A nanobody against a NifU family Fe-S cluster assembly protein

The binder covered a mostly helical surface, edged by loops, on a SUF system NifU family Fe-S cluster assembly protein from the Microgenomates group. All structures and outcomes here were computed, and real binding may differ.

Target: MLDRVYKDFLLDHYRNPRNNGHLKKKTHSASLYNAMCGDRIHLEILLSDDTVQDASFTGEGCVISTASASLLTSFIKNKKISELNNLTRKSMIDLVGIEVSPGRIKCLLLPYEALKKALE

Starting nanobody: EVQLVESGGGLVQPGGSLRLSCAASGRTESINIMGWFRQAPGQEREFVALIRFRIEFTDYSDSAKGRFTISRDNAKNTVYLQMNSLKPEDTGVYFCAALRSRSASNEYWGQGTQVTVSS

Computed backbone of the complex, before any changes:
Amino acid sequence: MLDRVYKDFLLDHYRNPRNNGHLKKKTHSASLYNAMCGDRIHLEILLSDDTVQDASFTGEGCVISTASASLLTSFIKNKKISELNNLTRKSMIDLVGIEVSPGRIKCLLLPYEALKKALE
Amino acid sequence: EVQLVESGGGLVQPGGSLRLSCAASGRTESINIMGWFRQAPGQEREFVALIRFRIEFTDYSDSAKGRFTISRDNAKNTVYLQMNSLKPEDTGVYFCAALRSRSASNEYWGQGTQVTVSS
Repeated sequence: MLDRVYKDFLLDHYRNPRNNGHLKKKTHSASLYNAMCGDRIHLEILLSDDTVQDASFTGEGCVISTASASLLTSFIKNKKISELNNLTRKSMIDLVGIEVSPGRIKCLLLPYEALKKALE
Repeated sequence: EVQLVESGGGLVQPGGSLRLSCAASGRTESINIMGWFRQAPGQEREFVALIRFRIEFTDYSDSAKGRFTISRDNAKNTVYLQMNSLKPEDTGVYFCAALRSRSASNEYWGQGTQVTVSS
């Protein structure tokens, strides 16, 4: 059963995704597709002086993957690249802040995996 | 079990400020998230602000951003909502909520505190 805090918070990010769109200037980007759930994401980042100046995403996804992308792109602004490289899957789970089923964990992690790919 | 107690609500004129507090007690060691939600009569409850304990991050609804600030007392499981530039549409009951990092039965709610913004 889904917690009401979880529902209200994640639905806000799903219905009003932060940073949804394209950057005017970008330095890094990646696209990923999750074959298990059909979700896709395109992530864009502007790094300057090893610091994230801006971030955005587009794509098609479920509530969890969209909210995760909204949260991640908001979280990484003003972070240094060293902080981004230290992010883990646990960091992303903590950012979203809810327990998801094993079948949903890939939706939650899709934006994180796109970030890691963008920074390769 | 976790208990949440809100305080700091009241009657204020438009443009005024209020500071809400939410104190968590009981088995609080696994609380990962606390936040504020509000509900006006006849309206759906809406998200206002949220703070994470383990990762440094705060988030706000569009209506709260720029006017409200959520903060935490690092020594206690207490969060605050500083509300500035209050408007009549901010009127409602403000609920504190807390989440532990586990199953769907890990959410807790306070009884709420009334905020009324009126001339």

Numbering is sequential along each chain rather than by an antibody scheme. Swaps always refer to the binder, and the baseline is the best design so far.

The first design was F57→M + A97→L + A104→Q. F57 in CDR2 lay against target L71, S74, F75 and L95, while the CDR3 alanines grazed target V5 and D3, respectively. It was predicted to bind worse and could not be placed reliably. Flexible methionine may have filled that patch less well than a ring.

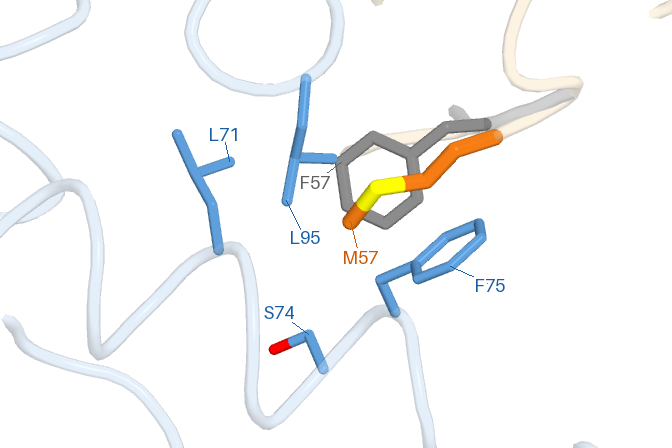
F57→M beside target L71, S74, F75 and L95, with the old side chain gray, the new one orange and target residues blue. Throughout, dashed lines are the polar contacts of just the one model drawn; the text goes by what most predictions agree on, which may be fewer bonds.

I55→V + A104→Y shortened a CDR2 residue resting on target F75 and L95 and enlarged the alanine near target D3. The modelled interaction got weaker. With the binding geometry uncertain, neither swap could be singled out.

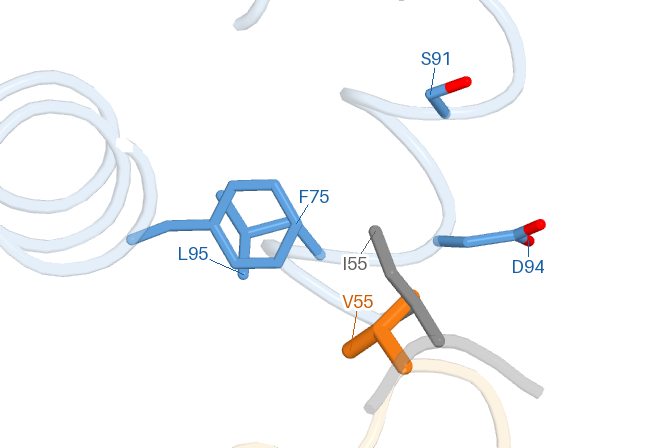
I55→V with target F75, S91, D94 and L95.

Next came I33→H + L99→Y, where I33 in CDR1 touched target G97 and L99 in CDR3 touched target D3 and V5. The pair was predicted to be tolerated, without a gain. H33 stayed on target G97 and Y99 met target D3 and I98, suggesting room for rings at both positions.

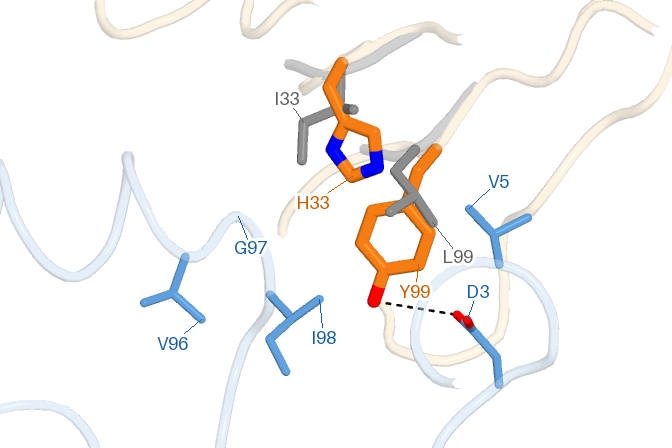
L99→Y and I33→H near target D3, V5, G97 and I98.

L50→V + I55→R + L99→Y altered CDR2 contacts with target F9 (from L50) and F75 and L95 (from I55), and repeated the CDR3 tyrosine. This was inferior by the score, with no dependable pose. Since Y99 had been tolerated, a charge against nonpolar residues or reduced cover of target F9 seemed likelier causes.

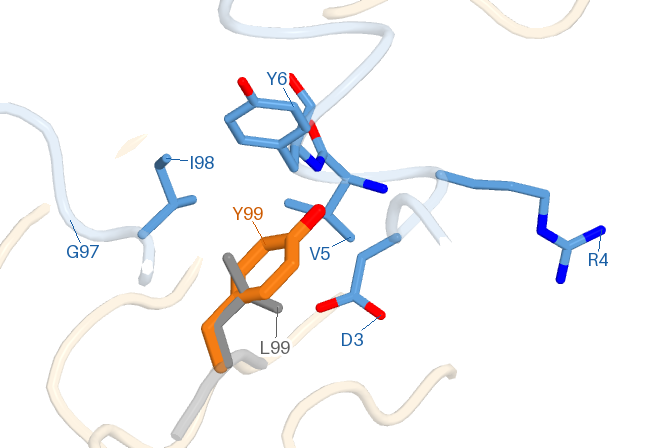
L99→Y laid onto the earlier design's pose, near target D3, V5, G97 and I98.

In E56→R + S105→R, the old residues only brushed target F75 and D3, respectively. Predicted binding stayed about level. R56 found no lasting partner and R105 skimmed target L2, so the charges probably had little to act on.

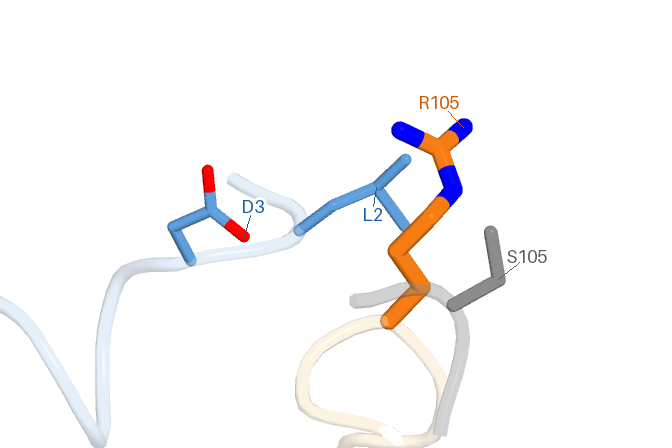
S105→R beside target L2 and D3.

I33→F + F57→V put a ring where isoleucine met target G97 and removed the one on the target's F75/L95 patch. The combination was predicted to be damaging and left the docking unresolved. Valine was plausibly too short to span that patch.

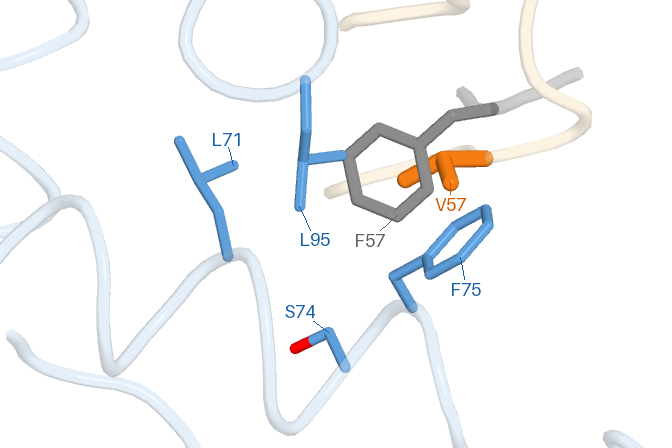
F57→V facing target L71, S74, F75 and L95.

L50→G + E56→G + D59→R followed. L50 touched target F9, E56 grazed target F75, and D59 contacted target F9, hydrogen-bonded to target H13 and formed a salt bridge with target R18, though near target D12. Predicted binding was worse, and no trustworthy complex emerged. Arginine could have repelled target R18, while the glycines removed packing and may have loosened CDR2.

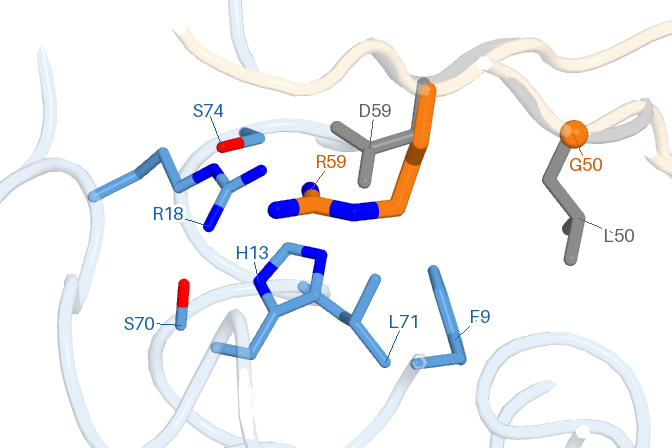
D59→R and L50→G laid onto the earlier design's pose, near target F9, H13 and R18.

F57→W + A104→I enlarged the ring on the target's F75/L95 patch and the alanine beside target D3. The score hardly moved. W57 kept the same partners and I104 reached target Y6, suggesting that the patch accepted a bigger, largely nonpolar ring.

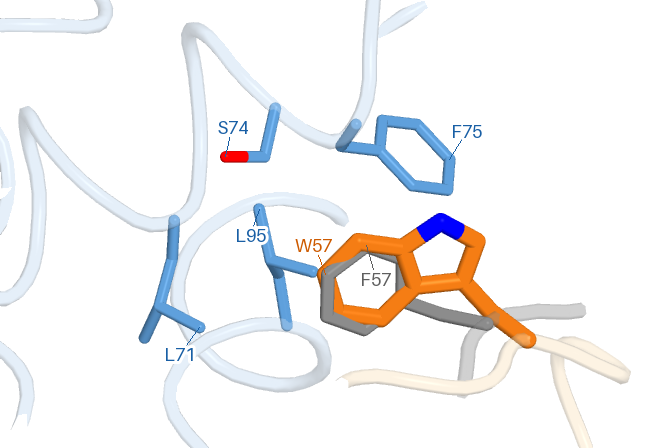
F57→W against target L71, S74, F75 and L95.

I55→Y + F57→Y + E107→Q changed both residues on that patch, plus a CDR3 glutamate. E107 lay along target D3, R4 and V5, bonding to the backbone and pairing with R4, but close to D3's like charge. The modelled interaction weakened and its geometry became unreliable. Two tyrosines may have crowded the patch.

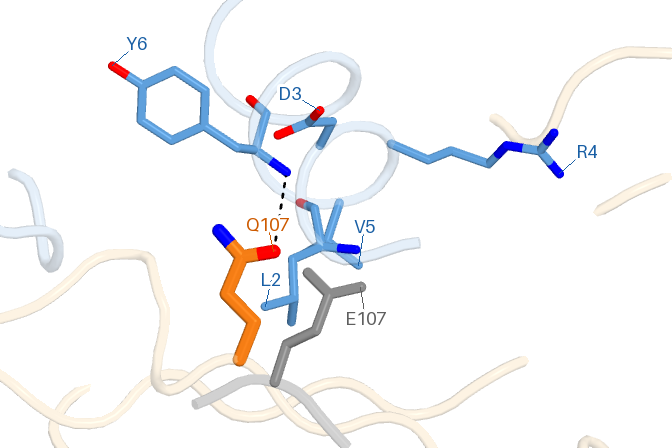
E107→Q beside target D3, R4 and V5.

F57→Y + A97→F + S103→N altered the same ring along with CDR3 residues that grazed target V5 and E99, respectively. This was predicted to be damaging, with no clear placement. Tyrosine's hydroxyl might have suited the patch poorly, although bulk at binder position 97 was another suspect.

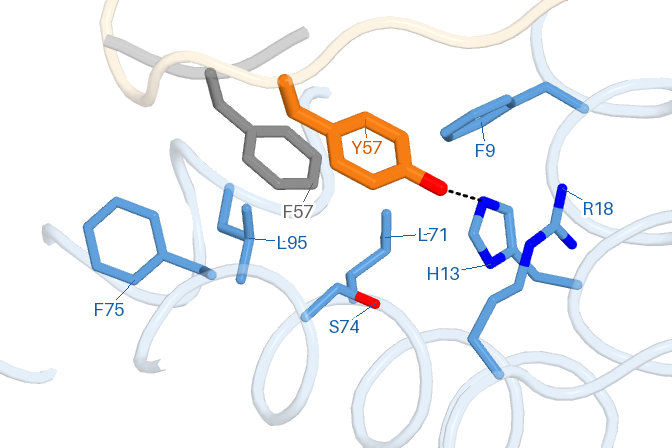
F57→Y with target L71, S74, F75 and L95.

L50→I + F57→W reshaped the side chains on target F9 and the target's F75/L95 patch. It was predicted to be tolerated, no more. Both kept their partners, probably because they stayed bulky and hydrophobic, though binder I55 lost target F75.

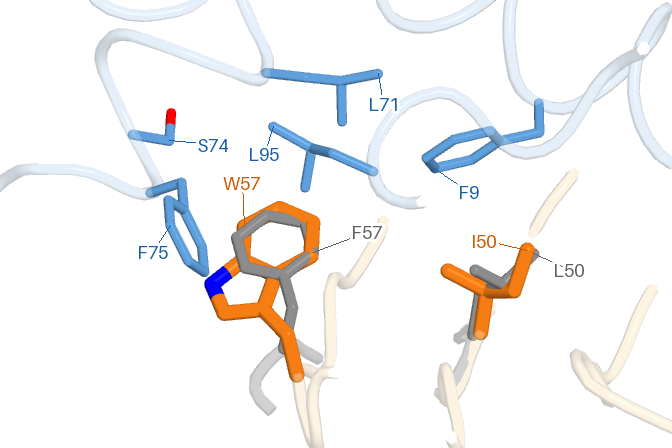
F57→W and L50→I near target F9, F75 and L95.

I55→V + E107→P trimmed the residue on target F75 and L95 and removed the glutamate's links to target D3, R4 and V5. It was predicted to bind better and became the baseline. V55 kept its partners and added target D94, while P107 settled on target F9. Proline may have stiffened CDR3 and traded exposed polar bonds for nonpolar packing. The earlier loss with V55 hinted that proline mattered, but neither swap was isolated.

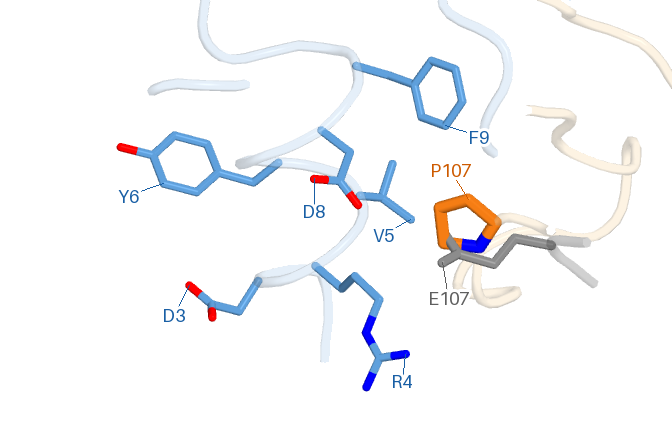
E107→P with target D3, R4, V5 and F9.

On that baseline came R54→D + A98→E + L99→P. R54 in CDR2 rested on target D94 near the like charge of target K90, A98 had no steady partner, and L99 now touched target F9. The result was inferior by the score. The binder shifted, D54 and E98 held no contact, P99 met target Y6, and binder V55 and F57 both left target L95. Losing that packing probably hurt.

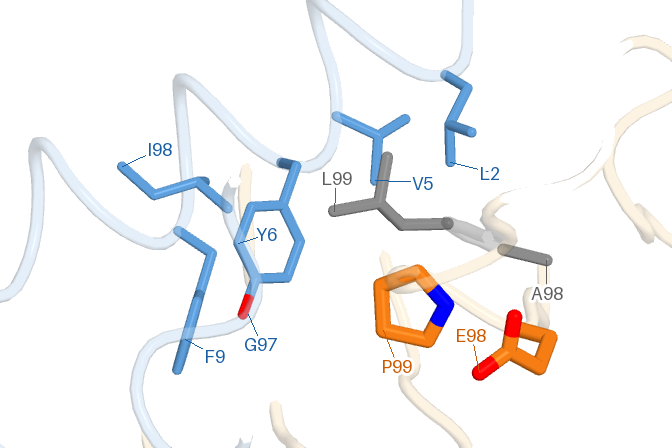
L99→P and A98→E near target V5, Y6 and F9.

R100→G + S103→G + A104→S made CDR3 more flexible. R100 had no stable contact, S103 skimmed target E99, and A104 skimmed target M1 and E99. This was far superior by the score and was carried forward. G100 still had no partner, G103 and S104 only grazed target E99, and framework E44 gained a salt bridge to target K7. These contacts hardly explained so large a gain; perhaps the loop adopted its bound shape more easily.

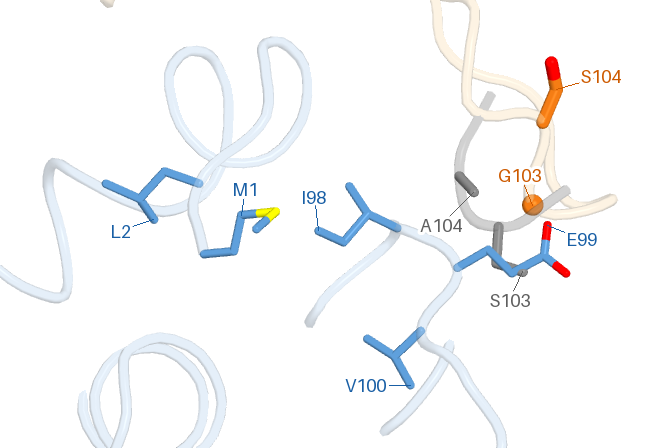
S103→G and A104→S near target M1 and E99.

F57→V + D59→Q + P107→Y replaced the ring on target S74, F75 and L95, the acid bonded to target H13 and R18, and the proline on target F9. The modelled interaction got far weaker, leaving no credible pose. Disturbing these separate anchors together was the likely cause.

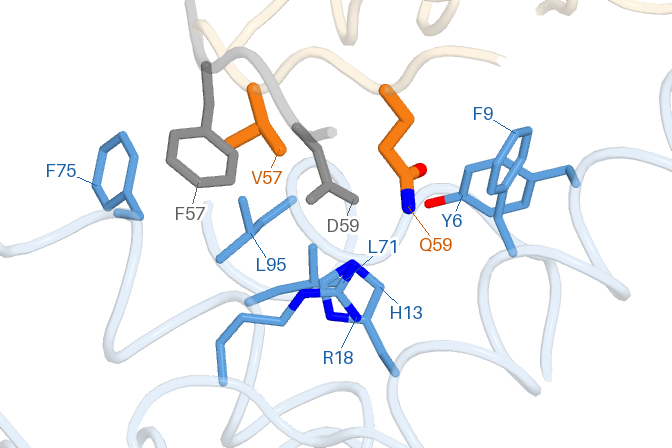
F57→V and D59→Q with target H13, R18, F75 and L95.

E56→A + R102→G + N106→S changed one CDR2 and two CDR3 residues, none in steady contact with the target. It was predicted to bind worse. A56 stayed clear, G102 and S106 brushed target E99 and M1, respectively, and the bridge from binder E44 to target K7 disappeared, suggesting an indirect effect.

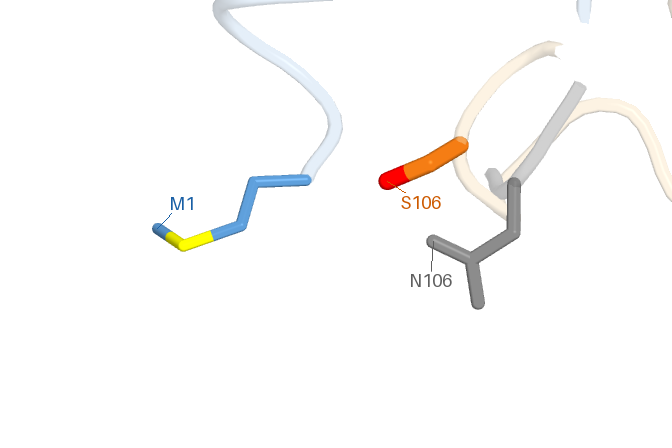
N106→S near target M1.

E56→A + R102→G changed two of those same noncontacting residues, leaving N106 alone. This too was predicted to be damaging, so the earlier drop did not require N106→S. G102 again grazed target E99, and binder L99 lost target I98. The contacts offered little explanation, though the old residues may have supported loop shape.

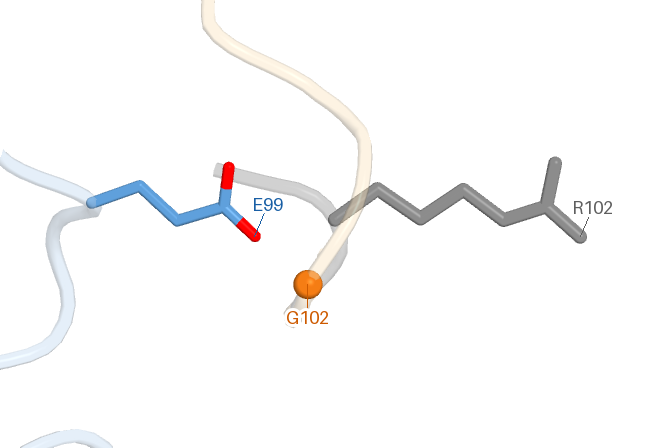
R102→G near target E99.

The best design overall carried I55→V + R100→G + S103→G + A104→S + E107→P. It was far superior to the start by the score, with a moderately confident predicted interface.

Final nanobody: EVQLVESGGGLVQPGGSLRLSCAASGRTESINIMGWFRQAPGQEREFVALIRFRVEFTDYSDSAKGRFTISRDNAKNTVYLQMNSLKPEDTGVYFCAALGSRGSSNPYWGQGTQVTVSS

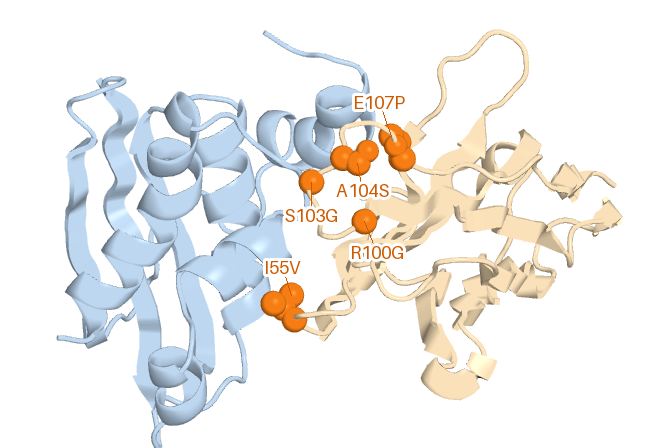
The final complex, with the target pale blue, the binder pale orange and side chains differing from the start as orange spheres.

For this target, the predictions favored covering two hydrophobic areas. Target F75 and L95 suited phenylalanine or tryptophan at binder position 57, beside valine or isoleucine at 55. Target F9 was covered by binder F37, leucine or isoleucine at 50, L99 and P107. Around these, binder D59 paired with target H13 and R18, and binder E44 with target K7. Binder R52 and N32 bonded to the target backbone, but like E44 were never varied. Small residues at binder positions 100, 103 and 104 were favored as a group.

The predictions argued against methionine, valine or tyrosine at binder position 57, arginine or tyrosine at 55, shrinking L50, losing the acid at 59, and removing E56 and R102 together. Every swap came in combination, so these preferences remained inferences.